Client: The target is DNA-directed RNA polymerase subunit Rpo11 from an unclassified Methanosarcina, possibly just one domain of it: MELNIITKTNSDLEVELRGETHTLLNLLKDLLIKDDRVEAAFYDMKHVSISDPILYIKTDGTDPILILKETAAIIVAQCDEFIEIFGKAANA

The starting design is a 68-residue minibinder: MSIREEIKELIKEIKELFKKYKSKKVKKILESIVDIVGKLAEILIDLGSDDPKRVIKTLRKLAKYLKA

Co-folded model of the target and the binder:
Amino acid sequence: MELNIITKTNSDLEVELRGETHTLLNLLKDLLIKDDRVEAAFYDMKHVSISDPILYIKTDGTDPILILKETAAIIVAQCDEFIEIFGKAANA
Amino acid sequence: MSIREEIKELIKEIKELFKKYKSKKVKKILESIVDIVGKLAEILIDLGSDDPKRVIKTLRKLAKYLKA
């Protein structure tokens, strides 16, 4: 995967996530839209054969790169929690 | 060895451990989680985050449970 920043302002971020699918983009979007600092978040895969997925984030002025990093870290924490539950169940 | 390379090696090790599992459902769920964690690690590294160390800890925890 290659991450390309297309547009970046104090409140707007447009990043290309080359080679990614609906699964990762849906996870990111679902958390982003629940964040109080995020005014809008969506991704575009209209032309999968021509272009790679593009994630759009619009914020209240909070750095959208910071928000994206925090969102990714939250998903890692959720995966870590699942692994803990899995390990306890496997050992019970 | 870089954090990116260490994560790639851990994912490879975990996928070898998956070969021991006969349940397709369990194997598929674990493969999905490992794939998601690996992709999130790439994003975190590309954005200059220090959080990829957390990804290493998560993957090592999974490997430990699979070996038990």

Where do they meet?

Consultant: On a largely hydrophobic, mostly helical surface. The binder's second helix runs from target F86 and F82, past C79, V76 and L24, to L3 and M1. Its third helix lies against target V76, D80, I83, E84 and G87. Every structure and verdict here comes from computation, with nothing measured.

Client: Binder K39 lies against target L24 and forms a salt bridge with E20. Judge K39S: does predicted binding drop?

Consultant: No, it climbs. S39 hydrogen-bonds to target E20 and gives up the L24 contact. A short polar group may satisfy that glutamate without the cost of immobilizing a flexible lysine. This mutant becomes the incumbent, the design to beat.

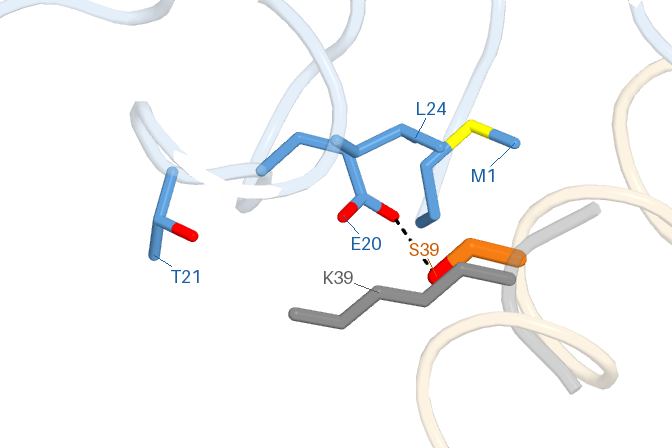
K39S beside target M1, E20, T21 and L24, with the old side chain gray, the new one orange and target residues blue. Each close-up shows one of several predicted models, with close polar atoms joined by dashes; the description keeps to bonds found in a majority of the models.

Client: Binder L44 rests on target K69 and A72. True or false: L44S makes a weaker binder in the model.

Consultant: True, it becomes weaker. S44 only grazes A72, although binder L47 gains a backbone hydrogen bond to target K69. Serine is probably too small and polar to cover the alanine and the lysine's hydrocarbon stem. L44 stays.

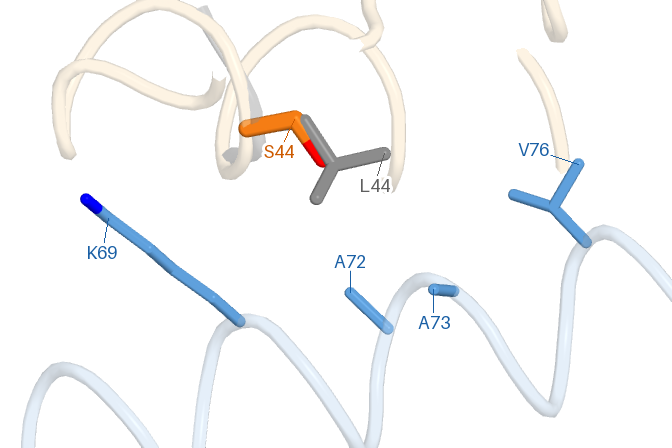
L44S with target K69, A72, A73 and V76.

Client: Binder V26 just brushes target F86. Any binding benefit from V26A?

Consultant: None. It's a predicted liability. A26 has no lasting contact with the target, though binder I33 picks up target C79. Valine may help enclose F86 or support the binder's own fold, but so light a contact doesn't settle the reason. V26 stays.

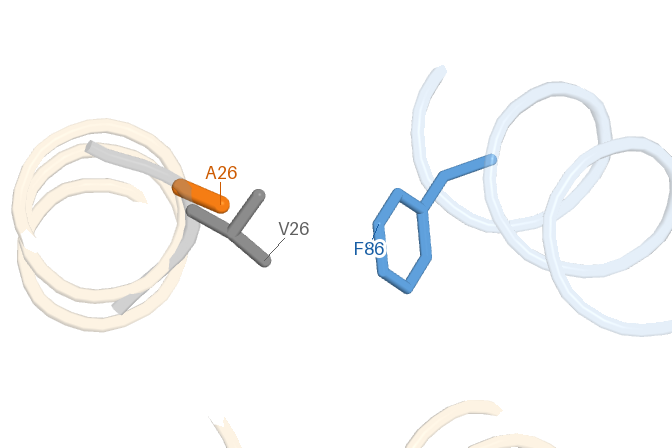
V26A with target F86.

Client: Binder Y21 touches target F86, E42 touches M1, and L47 nestles among target L3, I65, L68 and K69. Is combining Y21S, E42D and L47I deleterious to binding?

Consultant: Yes, severely so in the prediction. The mutant has no reliable docked position, so there are no new contacts to read. Losing an aromatic ring, shortening an acid or moving a branch point could each matter, and I can't separate them. The incumbent stands.

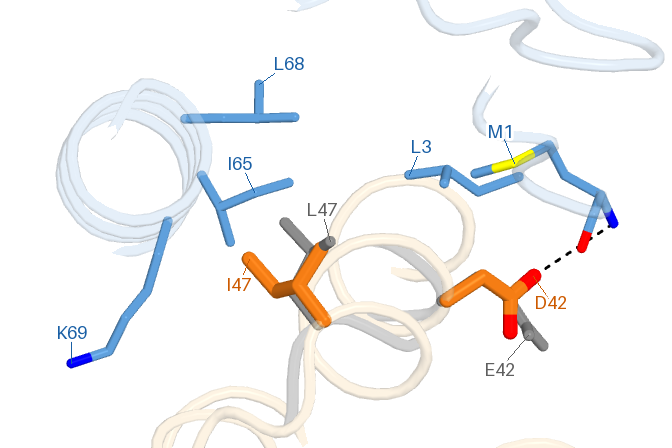
L47I and E42D with target M1, L3, I65, L68 and K69.

Client: Binder I33 sits against target F82 and I83. Should I expect I33Y to leave binding intact, or change it?

Consultant: Expect a change, much for the worse. Y33 contacts target C79, F82 and I83 and hydrogen-bonds to the C79 backbone, but binder I29 loses F82. The ring likely crowds a central spot suited to isoleucine, and a new hydrogen bond doesn't compensate. I33 stays.

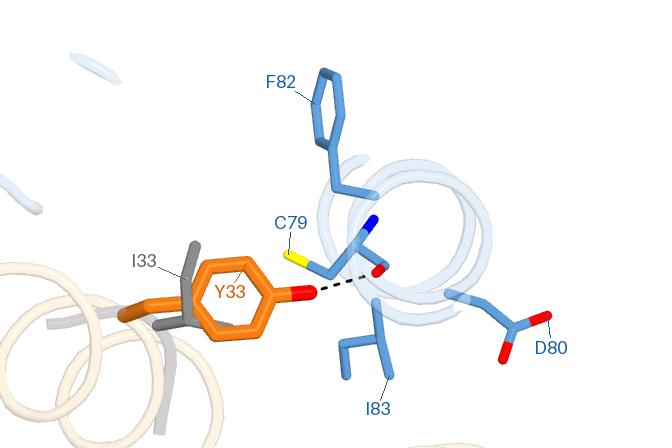
I33Y with target C79, D80, F82 and I83.

Client: Binder Y65 covers target I83 and G87 and hydrogen-bonds to E84. Judge Y65V: does binding drop?

Consultant: No, it holds steady in the model. V65 touches target F86 and G87, with a backbone hydrogen bond to N91. Binder I33 and K61 also add packing on target C79 and D80, respectively. The gains seem to balance the losses, so the incumbent keeps Y65.

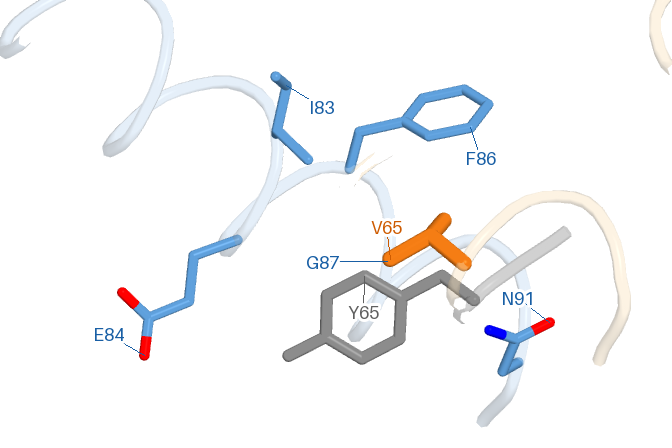
Y65V with target I83, E84, F86, G87 and N91.

Client: Binder L66 only skims target F86. True or false: L66W weakens binding.

Consultant: True, and the predicted loss is large. W66 reaches target I83 and G87, but binder T58 loses its hydrogen bond to target D80, and binder K61 loses both I83 and its salt bridge with E84. The bulky indole probably levers the third helix out of position. L66 stays.

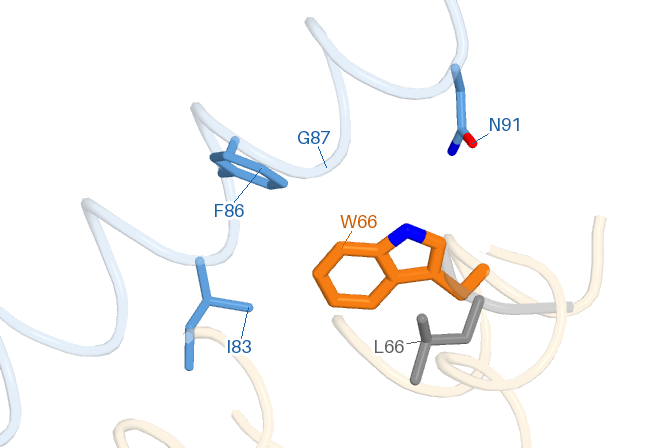
L66W with target I83, F86, G87 and N91.

Client: Binder L40 contacts target L24, A72, I75 and V76; Y65 contacts I83, G87 and E84; A68 grazes N91. Any benefit from L40V, Y65I and A68N together?

Consultant: No predicted benefit, no harm. V40 loses target L24 but keeps the rest. Binder I65 trades the E84 hydrogen bond for packing on F86, and N68 still only grazes N91. Small effects could be cancelling. None of these mutations is kept.

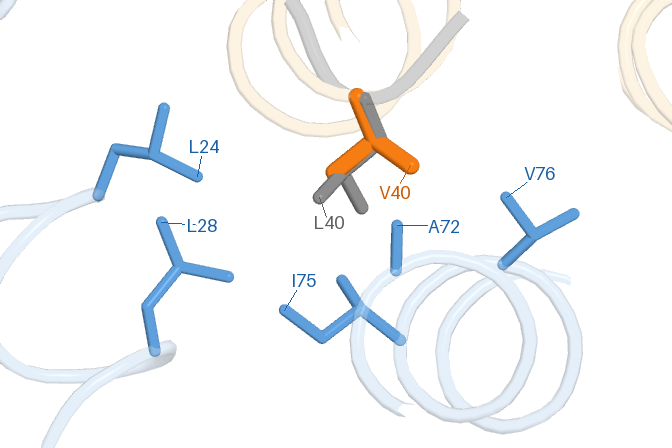
L40V with target L24, L28, A72, I75 and V76.

Client: Binder V37 touches target C79. Is V37L deleterious?

Consultant: No, it is predicted to be advantageous. L37 reaches target V76 as well as C79. Binder I33 also gains C79, and L47 makes a backbone hydrogen bond to target K69. Leucine plausibly fills spare hydrophobic space, and it generally suits a helix better than valine. This is the new incumbent.

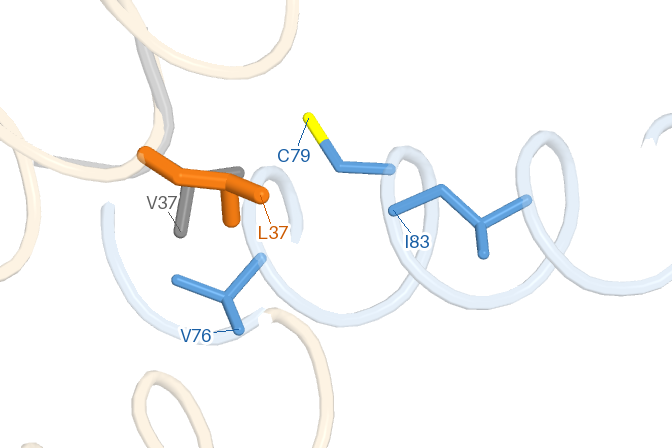
V37L with target V76, C79 and I83.

Client: Binder D46 lies on target L3 and hydrogen-bonds to its backbone. Should I expect D46S to leave binding intact, or change it?

Consultant: Change it, for the better, according to the model. S46 still touches L3, but that hydrogen bond goes, as does the one from binder L47 to target K69. The contacts don't explain the gain; perhaps a neutral residue is easier to bury beside leucine than a charged one. S46 joins the incumbent.

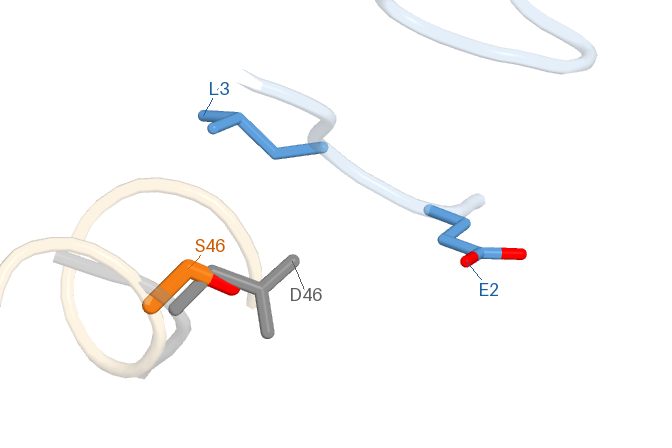
D46S with target E2 and L3.

Client: Binder L30 meets target F86, S39 hydrogen-bonds to E20, and L40 touches L24, A72, I75 and V76. Judge L30W with S39M and L40V: does binding drop?

Consultant: Yes, predicted binding drops sharply. W30 spreads over target F82, I83, F86 and G87, M39 lies on E20 and L24 without the hydrogen bond, and V40 loses L24. Other contacts shift, with binder I33, L44 and L62 losing target C79, K69 and F86, respectively. Crowding by tryptophan is plausible, but no mutation is isolated. The incumbent stands.

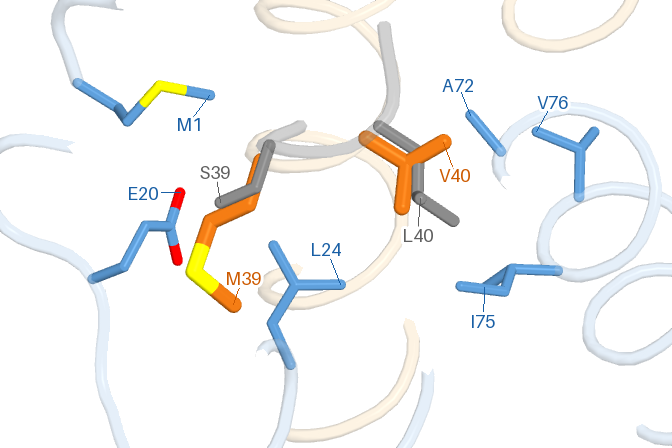
L40V and S39M with target M1, E20, L24, A72, I75 and V76.

Client: Binder K28 has no steady contact with the target. True or false: K28R makes a weaker binder.

Consultant: False; its predicted binding barely shifts. R28 doesn't engage the target either, though binder Y65 gains a backbone hydrogen bond to target N91. Swapping positive charges away from the interface presumably changes little. K28 stays.

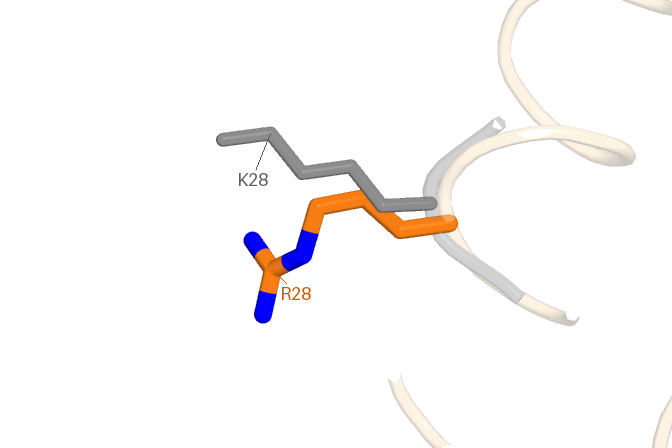
K28R, with no target residue near enough to draw.

Client: Binder T58 rests on target D80 and hydrogen-bonds to it. Any benefit from T58V?

Consultant: No benefit and no harm in the prediction. The similarly shaped V58 keeps the packing without the hydrogen bond. Binder R54 now forms a salt bridge with D80 and touches target V76 and A77, which may compensate. The incumbent is unchanged.

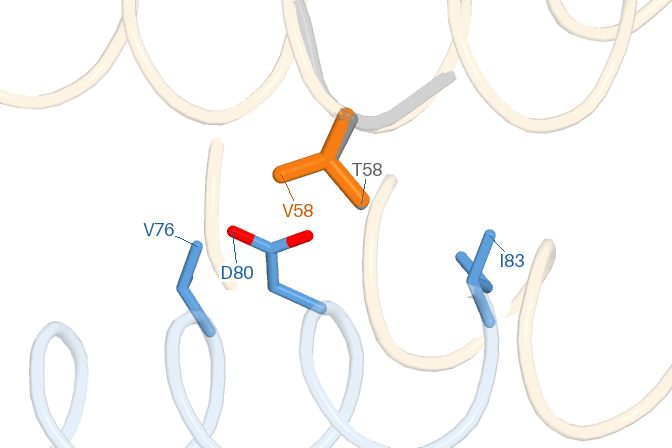
T58V with target V76, D80 and I83.

Client: Binder P52 makes no lasting target contact, T58 hydrogen-bonds to target D80, and Y65 meets I83, G87 and E84. Is combining P52A, T58V and Y65I deleterious?

Consultant: No, the model finds it advantageous. A52 remains off the target, V58 rests on D80, and binder I65 covers I83, F86 and G87. Binder S49, D51 and K61 gain packing on target K69, A73 and E84, respectively. Replacing proline may let the third helix settle differently, but T58V was neutral alone, Y65I was in a neutral group, and P52A is never isolated. All three enter the incumbent.

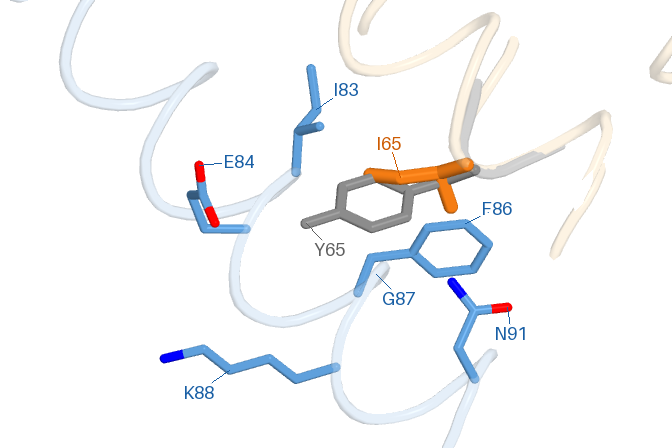
Y65I with target I83, E84, F86, G87, K88 and N91.

Client: Binder G48, in a loop, has no steady target contact; V58 touches target D80; and binder I65 covers I83, F86 and G87. Should I expect G48E, V58H and I65V together to leave binding intact, or change it?

Consultant: Expect a large change for the worse. E48 stays clear of the target, H58 touches V76 and hydrogen-bonds to D80, and V65 loses I83. Binder I33 also loses target C79 and I83. Valine at 65 was tolerated earlier, so the loop may need glycine's flexibility, or histidine may be too bulky. The cause is unresolved, and the incumbent stands.

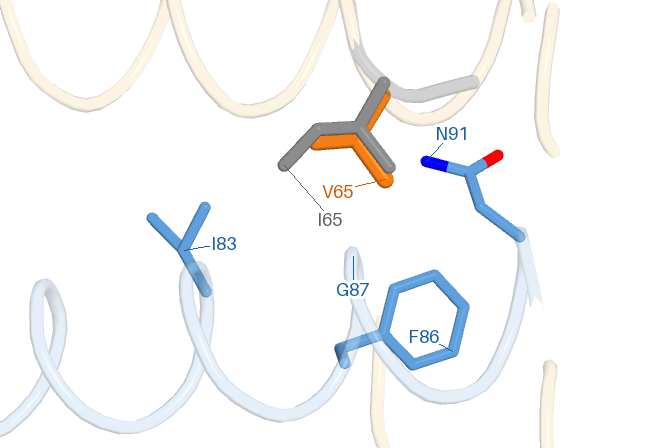
I65V with target I83, F86, G87 and N91.

Client: Binder I36 lies on target T23 and L27. Judge I36L: does binding drop?

Consultant: No, it is predicted to hold steady. L36 keeps L27 and exchanges T23 for L24 and C79. This patch seems to accept either hydrophobic shape. I36 stays.

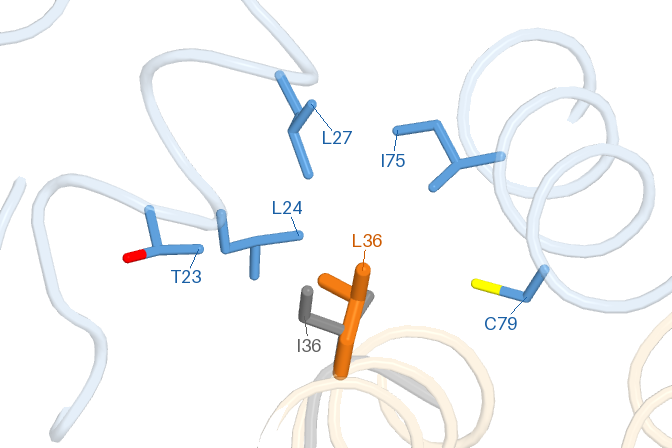
I36L with target T23, L24, L27, I75 and C79.

Client: Which design comes out best overall?

Consultant: The one carrying V37L, K39S, D46S, P52A, T58V and Y65I. Its modelled interface is confident, and it is predicted to bind far better than the start: MSIREEIKELIKEIKELFKKYKSKKVKKILESIVDILGSLAEILISLGSDDAKRVIKVLRKLAKILKA

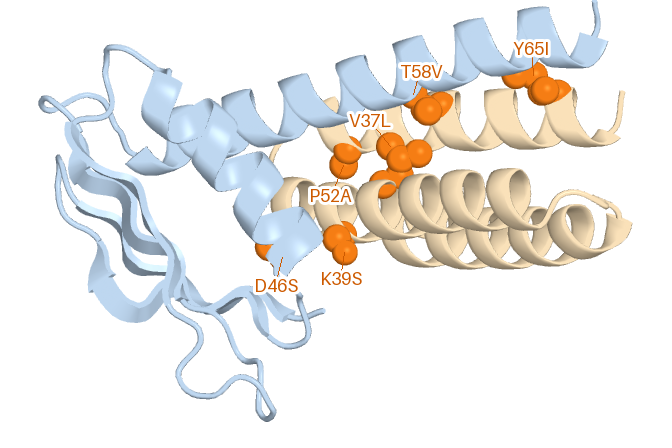
The final complex, with the target pale blue, the binder pale orange and side chains that differ from the start as orange spheres.

Client: So what does this target want from a binder?

Consultant: The predictions favor a stripe of medium-sized hydrophobic side chains along the binder's second helix. V26 and L30 meet target F86, I33 and L37 flank target C79, L40 and L44 cover target A72, and I43 and L47 meet target L3. Binder position 36 takes isoleucine or leucine. Toward the end of that helix, small neutral serines are favored at binder 39 and 46, facing target E20 and L3.

On the third helix, binder K61 pairs with target D80 and E84, while L62 and I65 cover target I83. Binder 58 accepts threonine or valine, and 65 accepts aromatic or branched hydrophobic side chains.

The predictions disfavor shrinking binder V26 or L44, and forcing large rings into 33 or 66, possibly also 30. Extra contacts or hydrogen bonds are no guarantee of improvement, especially when they displace their neighbours'.